The target is Spore-associated protein A from Streptosporangiales.

Target sequence: MRSKRMTAAGAAAVTAASVLTLGAPPANAAGPCGAGYSRIDVYNIGDSFKVGSIELYYNSSNGKNCALTYGTDPGVAGWKQIIMYATDGSTVSVHDDGAYKYYAGPVYLEAKGKCLNLTGGIFSSRSYYRNVKKVHCG

Starting minibinder sequence: QIFEITVIVDNDDDDVDETLTIALARHFDQLKKIYGDVTKEEYKESISEGLSEETLKKVLESL

Predicted starting complex, target first:
Amino acid sequence: MRSKRMTAAGAAAVTAASVLTLGAPPANAAGPCGAGYSRIDVYNIGDSFKVGSIELYYNSSNGKNCALTYGTDPGVAGWKQIIMYATDGSTVSVHDDGAYKYYAGPVYLEAKGKCLNLTGGIFSSRSYYRNVKKVHCG
Amino acid sequence: QIFEITVIVDNDDDDVDETLTIALARHFDQLKKIYGDVTKEEYKESISEGLSEETLKKVLESL
């Protein structure tokens, strides 16, 4: 039993996110958007059953928003999408999509003094979208 | 019937959102990559459930 590949990943996991280098307090651990971002909202995707979610993060130090679309179960590859747009005064949008195992994103956008619109998509046996309008204005 | 993928969108209203139209336009492009010859009419049929007529119109105009 000496296969390699998986060992490398397993070894990294064995350092145990719990140690994360210094056993530093979780407050400093980087999330999916990186250091300085805190989750400010979660929007479910699905009708009767949750099939995924949009997570929205904010960094007060740089004023940027960050969003991702997650699937519901670990490790199911499938098309995932995240689109974020700042309303009023800007036509800039950011997006990411692909046949991802866990999530689409992160995508980043500064929207000071504006509202956000978000769409997250999960493409499985059916395609599910969550459209979120005019949130987190300011 | 792999092509018969149903799109379900919540929060659809009269004000068509650019993020939704971008998302569905890219979804259409992805379907064309997977299945080849997908027409706008076939896509319209696949996404019509739960979408307002105004949203469908705006999406189809963006394709």

All structures and outcomes here are computed predictions, with nothing measured in a laboratory.

## Variant 1: L20G+E49D

After L20G+E49D, the binder shows a large predicted loss in affinity relative to the starting design, which serves as the reference until a variant improves on it. Binder Leu20, in the first helix, rests against target Asn131 and hydrogen bonds through its backbone to target Thr119. Binder Glu49, in the second helix, has no consistent contact.

The variant cannot be placed reliably on the target, so its contacts are unknown. Glycine removes packing and loosens helices, making L20G the likelier cause.

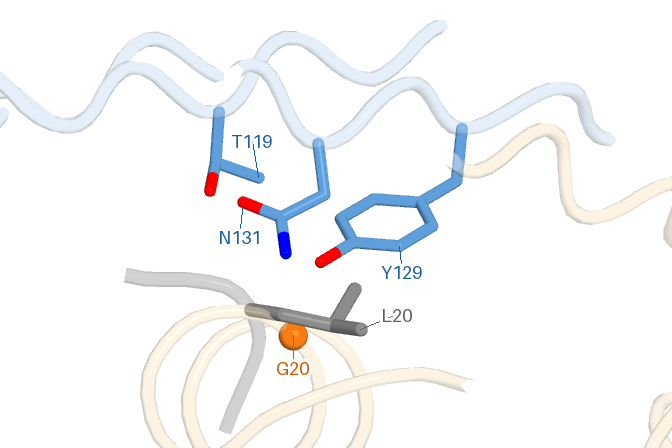
L20G is shown with the old side chain in gray, the new residue in orange, and target Thr119, Tyr129 and Asn131 in blue. These views use one predicted model apiece and draw its polar contacts as dashes; the text counts only contacts that most of the models share.

## Variant 2: D17N+L24A

Predicted affinity for the D17N+L24A variant goes down sharply. In the reference, the binder's loop residue Asp17 hydrogen bonds to target Asn117 and Asn131 and lies against target Lys133, while binder Leu24 meets target Tyr129 from the first helix.

No dependable complex emerges. Asparagine gives up a negative charge beside a lysine, and alanine offers little surface to an aromatic ring, so either substitution could be responsible.

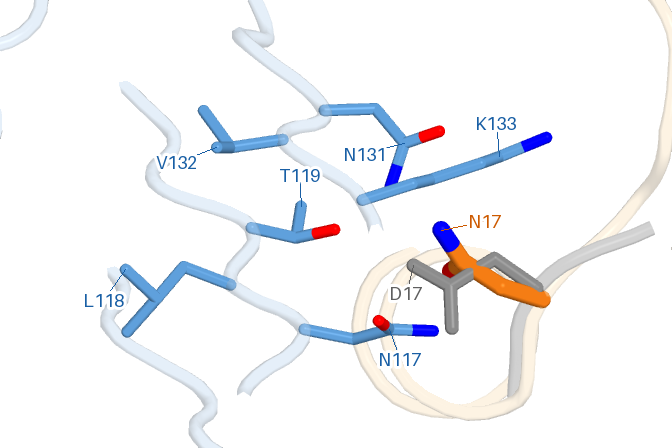
D17N is overlaid on the reference pose, with target Asn117, Asn131 and Lys133.

## Variant 3: V9D+T19S

Bearing V9D+T19S, the binder is predicted to bind less strongly. On the binder's strand, Val9 only grazes target Tyr129 and Asn131, whereas Asp9 hydrogen bonds to Asn131. The strand also seems to slide, with binder Glu4 gaining a backbone bond to target Ser127 as binder Ile8 loses one.

In the first helix, binder Thr19 nestles among target Ile83, Met84, Tyr85, Asn117 and Leu118. Serine keeps its hydrogen bond to target Thr119 but packs only against Ile83 and Asn117. The missing methyl group may explain the loss, although V9D could contribute.

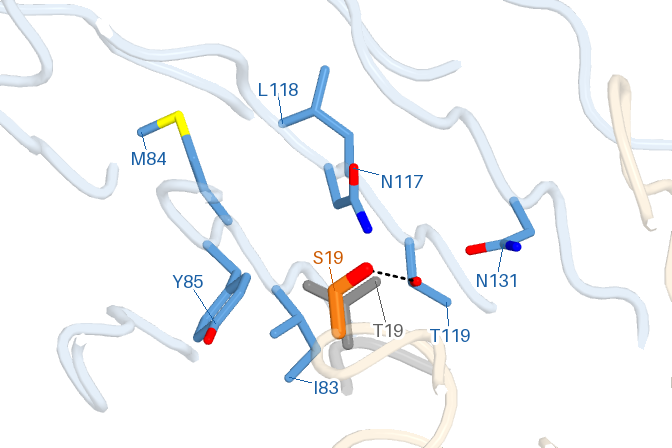
T19S is shown among target Ile83, Met84, Tyr85, Asn117, Leu118 and Thr119.

## Variant 4: L20I+Q30M

With L20I+Q30M installed, the design is expected to prove a far inferior binder. In the reference, binder Leu20 touches target Asn131, and binder Gln30, farther along the same helix, touches target Trp79.

The variant's position on the target is uncertain. Isoleucine matches leucine in size but branches nearer the backbone, which may fit this helix poorly. An effect of methionine cannot be excluded.

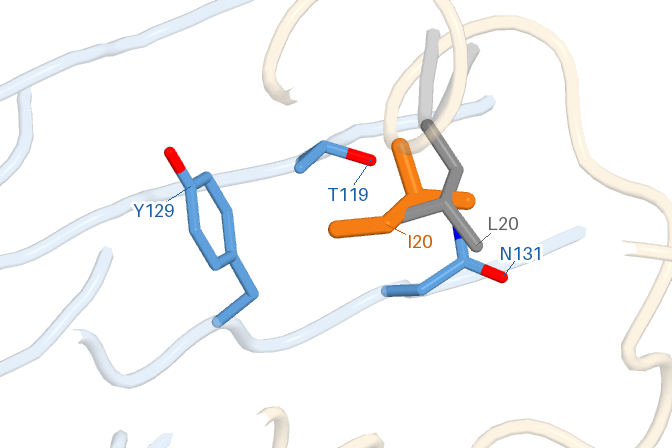
L20I is overlaid on the reference pose, with target Thr119, Tyr129 and Asn131.

## Variant 5: I8D+Q30F

Following I8D+Q30F, the complex is predicted to be more stable. Binder Ile8 lies against target Asp47, Arg126 and Tyr128 and pairs with the backbone of target Ser127 and Tyr129. Asp8 pairs with target Tyr129 and Asn131 and forms a salt bridge to target Arg130. Binder Glu4 now pairs with target Ser127, so the strand's register, its alignment with the target strand, has shifted by two residues.

Binder Phe30 keeps the contact with target Trp79 and offers it an aromatic ring. Either the new charge pair or the ring could help. This variant becomes the reference.

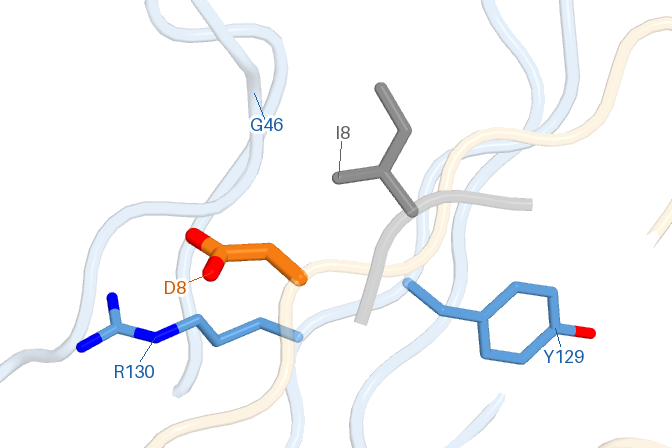
I8D is shown with target Gly46, Tyr129 and Arg130, the old binder overlaid on the new pose.

## Variant 6: D10Y+A23G

After D10Y+A23G, the binder shows a large loss in computed affinity. In the reference, binder Asp10 forms a salt bridge to target Arg130, pairs with the backbone of target Asn131 and touches target Val132. Binder Ala23 fits against target Ile83, Thr119 and Tyr129.

The variant has no clear binding arrangement. Tyrosine replaces a charge with bulk, while glycine strips a packed methyl group from the helix, and both are plausible costs.

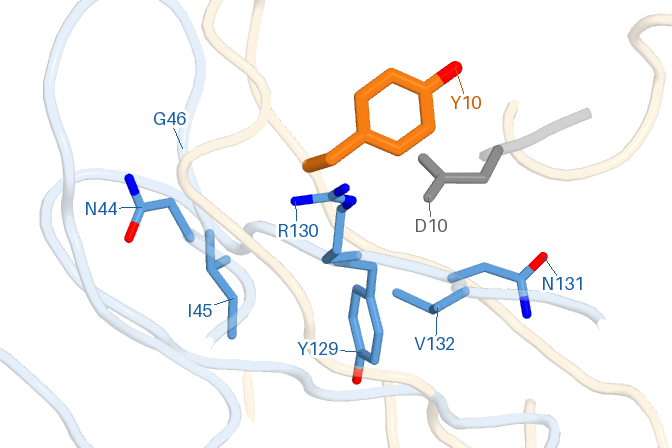
D10Y is overlaid on the reference pose, with target Arg130, Asn131 and Val132.

## Variant 7: L20E+I22V

Predicted affinity for the L20E+I22V variant falls steeply. Both positions belong to the binder's first helix, where Leu20 contacts target Asn131 and Ile22 contacts target Ile83.

The new contacts cannot be read with confidence. Glutamate may be costly to shield from water at the interface, and the shorter valine may cover target Ile83 less well.

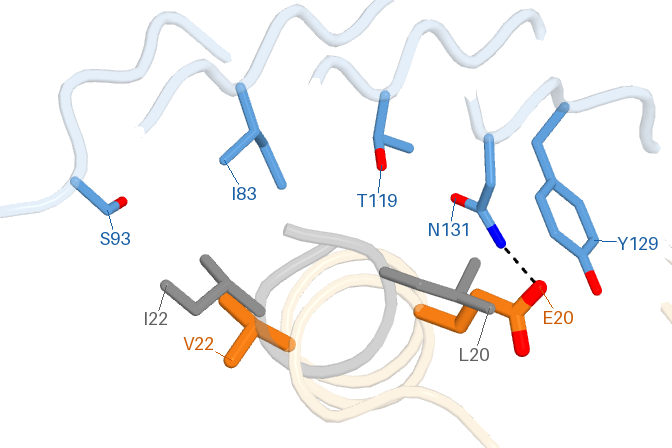
L20E+I22V is shown with target Ile83, Thr119, Tyr129 and Asn131.

## Variant 8: E4D+H27L

Bearing E4D+H27L, the binder is expected to bind less strongly. On the binder's strand, Asp4 preserves Glu4's salt bridge to target Arg126 and its backbone bond to target Ser127.

In the helix, binder Leu27 touches target Trp79 and Tyr129 as His27 does, but cannot reproduce the histidine's hydrogen bond to target Ser127. Binder Asn11 also loses its backbone bond to target Lys133. These missing bonds may account for the decline, though the substitutions are not tested separately.

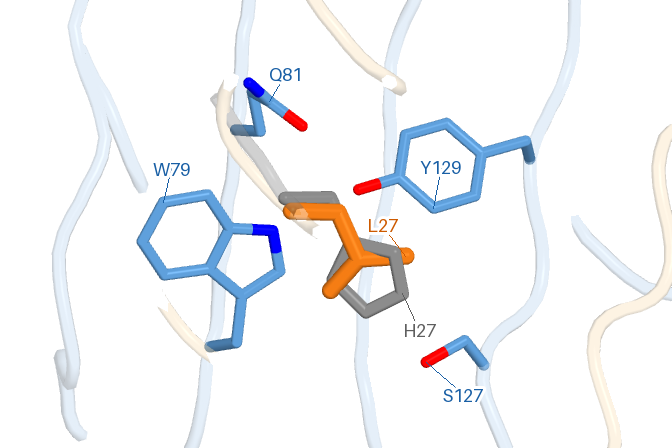
H27L is shown with target Trp79, Gln81, Ser127 and Tyr129.

## Variant 9: E18D+F30K

With E18D+F30K installed, the design is predicted to be a much poorer binder. Binder residue 18 only brushes target Tyr85, whether glutamate or aspartate. Binder Lys30 still reaches target Trp79, but presents a flexible, charged chain in place of a ring.

Nearby, binder His27 leaves target Trp79 and gains target Phe123, and binder Ala23 loses target Ile83. The bond from binder Asn11 to target Lys133 also disappears. One inference is that Phe30 helps seat the helix.

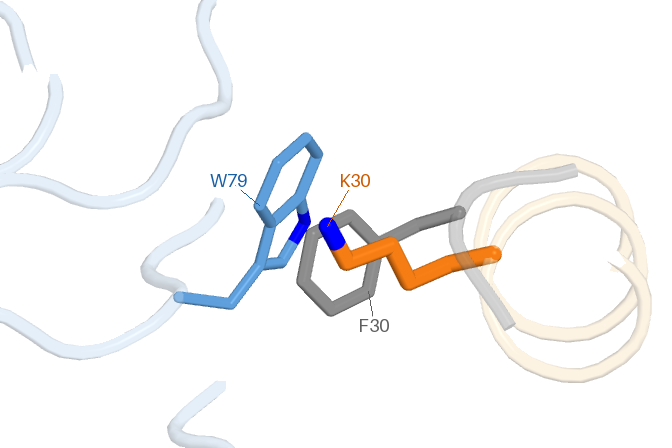
F30K is shown with target Trp79.

## Variant 10: N11F+F30Y

Following N11F+F30Y, the modelled complex is far less stable. In the reference, the backbone of binder Asn11 bonds to target Lys133, and binder Phe30 leans on target Trp79.

No trustworthy placement is available to explain the result. Phenylalanine may disturb the binder's polar loop, or tyrosine's added hydroxyl may be hard to accommodate at position 30.

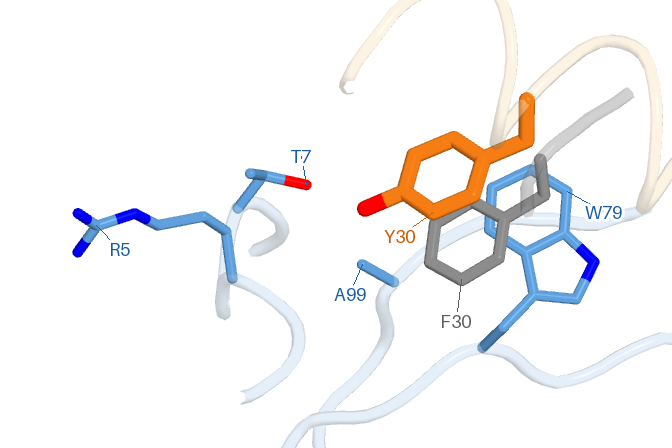
F30Y is shown with target residues including Trp79 and Ala99.

## Variant 11: T19G+L20R

After T19G+L20R, the binder is expected to show a large loss in affinity. Binder Thr19 fills the patch around target Ile83 and Tyr85, binder Leu20 meets target Asn131, and both hydrogen bond to target Thr119.

The variant finds no convincing fit. Glycine removes threonine's side chain altogether, and arginine adds length and charge next door, so this stretch of helix probably no longer matches the target's surface.

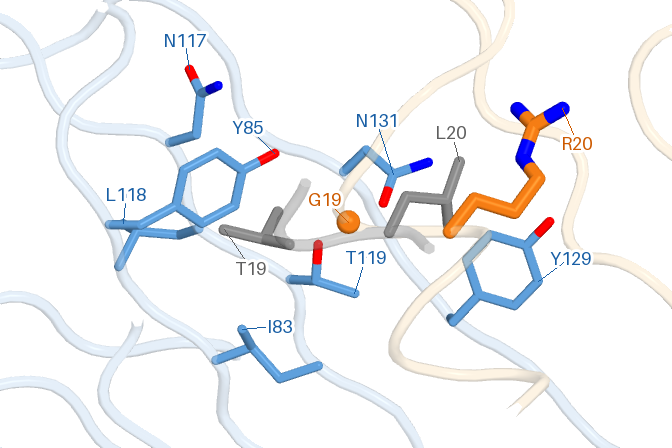
T19G+L20R is shown with target Ile83, Tyr85, Thr119 and Asn131.

## Variant 12: D8Y+R26E

Predicted affinity for the D8Y+R26E variant drops greatly. In the reference, binder Asp8 forms a salt bridge to target Arg130. From the helix, binder Arg26 lies along target His95 and forms a salt bridge to target Asp97.

The new geometry is unresolved, but neither replacement can maintain its charge pair. Binder Glu26 may also be repelled by target Asp97.

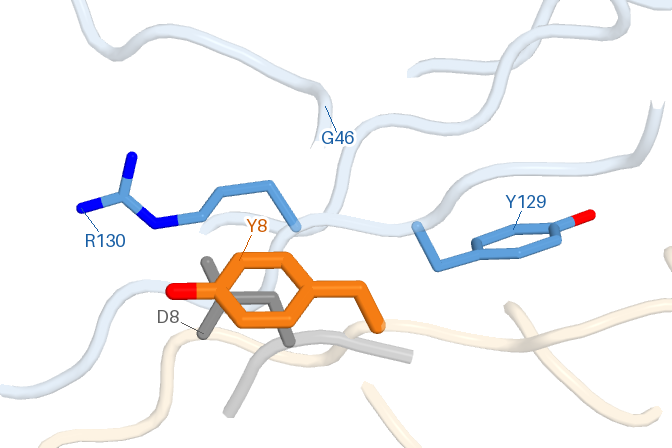
D8Y is overlaid on the reference pose, with target Gly46, Tyr129 and Arg130.

## Variant 13: D8I+R26L

Bearing D8I+R26L, the binder is predicted to bind far less strongly. Hydrophobic side chains replace the binder's salt bridge partners for target Arg130 and Asp97, and no reliable complex forms in the prediction.

A charge reversal is therefore unnecessary for a large loss at this pair of positions. The starting design adopts a defined pose with Ile8, which casts suspicion on R26L without isolating it.

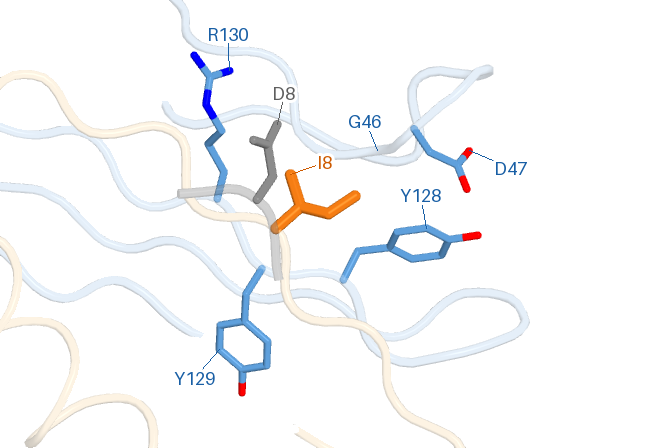
D8I is overlaid on the reference pose, with target Asp47, Tyr128, Tyr129 and Arg130.

## Variant 14: D10T+N11E

With D10T+N11E installed, the design is expected to be a much weaker binder. Where the binder's strand becomes a loop, Asp10 pairs its charge with target Arg130, and Asn11 bonds through its backbone to target Lys133.

The variant's placement is too uncertain to assign contacts. Threonine cannot keep the salt bridge, a possible cause. Glutamate near a target lysine looks attractive, but could also reshape an already acidic loop.

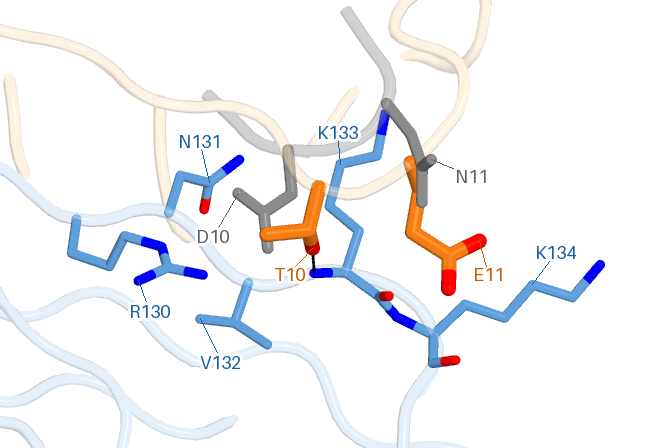
D10T+N11E is shown with target Arg130, Val132, Lys133 and Lys134.

## Variant 15: T6E+L24M

Following T6E+L24M, the complex is computed to be much less stable. Binder Thr6 pairs with the backbone of target Ser127 and Tyr129 and touches target Tyr128. Glu6 gains a salt bridge to target Arg126 but keeps only the Ser127 bond among those contacts. Farther along, binder Val9, Asp10 and Asn11 lose contacts with target Asn131, Val132 and Lys133, respectively.

Binder Met24 retains leucine's contact with target Tyr129, to which binder His27 gains a hydrogen bond. The damage thus appears to lie along the strand, where threonine's branched shape favors an extended backbone.

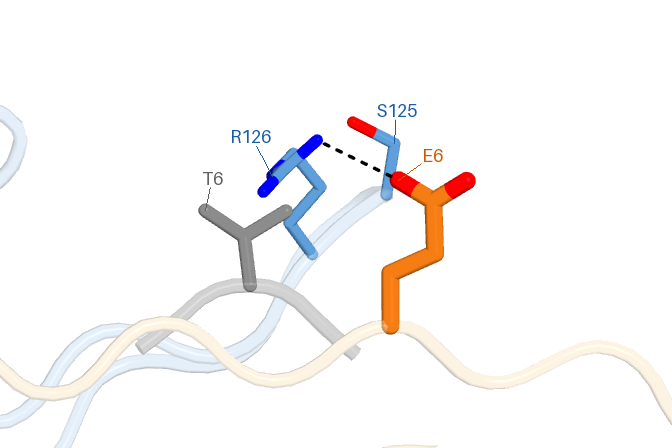
T6E is shown with target Ser125 and Arg126, the old binder overlaid on the new pose.

## Variant 16: D10E+E42Q

After D10E+E42Q, the binder shows a predicted gain in affinity over the reference. Binder Glu10 keeps aspartate's salt bridge to target Arg130 and backbone pairing with target Asn131, and extends that pairing to target Lys133. At the strand's other end, binder Phe3 gains target Phe123 and Ser127, and binder Ile5 bonds to target Arg126. Binder Asn11 loses its backbone bond to target Lys133, and binder His27 loses target Ser127 and Tyr129.

The longer acid may let the strand settle while holding its charge pair. Binder residue 42, in the second helix, has no lasting contact before or after, though an indirect effect remains possible. Both substitutions are kept.

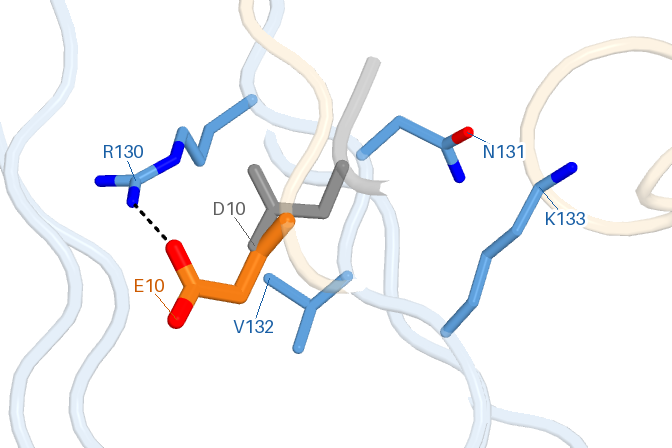
D10E is shown with target Arg130, Asn131, Val132 and Lys133.

## The resulting design

The best design carries I8D+Q30F+D10E+E42Q and is predicted to bind far better than the start, with a confidently modelled interface.

Final sequence: QIFEITVDVENDDDDVDETLTIALARHFDFLKKIYGDVTKEQYKESISEGLSEETLKKVLESL

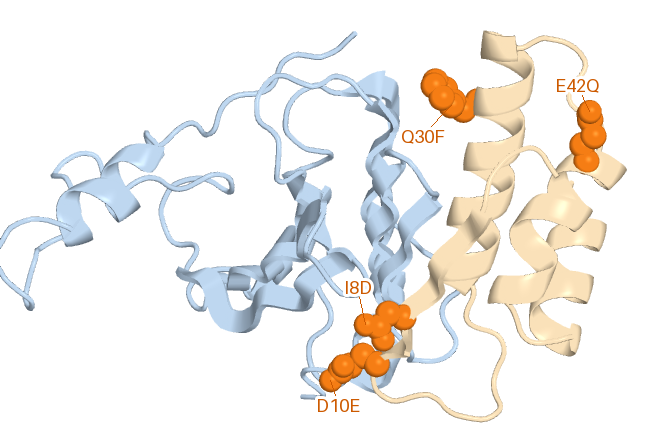
The final complex shows the target in pale blue, the binder in pale orange, and the side chains changed by I8D+Q30F+D10E+E42Q as orange spheres.

## What this target wants

The predictions favor a binder strand paired with the target's backbone from Ser127 to Lys133. On the binder, they favor Glu4 facing target Arg126, Thr6 against target Tyr128, and the acids Asp8 and Glu10 engaging target Arg130. An acidic binder loop follows, meeting target Lys133 and Lys134, with binder Asp17 bonding to target Asn117 and Asn131.

Along the binder's first helix, they favor compact Thr19 and Ala23 near target Ile83 and Thr119, hydrophobic side chains at positions 20, 22 and 24, Arg26 opposite target Asp97, and His27 and Phe30 against target Trp79.

Because substitutions come in pairs, individual preferences remain inferences. The predictions argue against glycine in the contacting helix, replacing binder Leu20, removing the charges at binder positions 8, 10 and 26, and gaining a salt bridge at the expense of backbone pairing.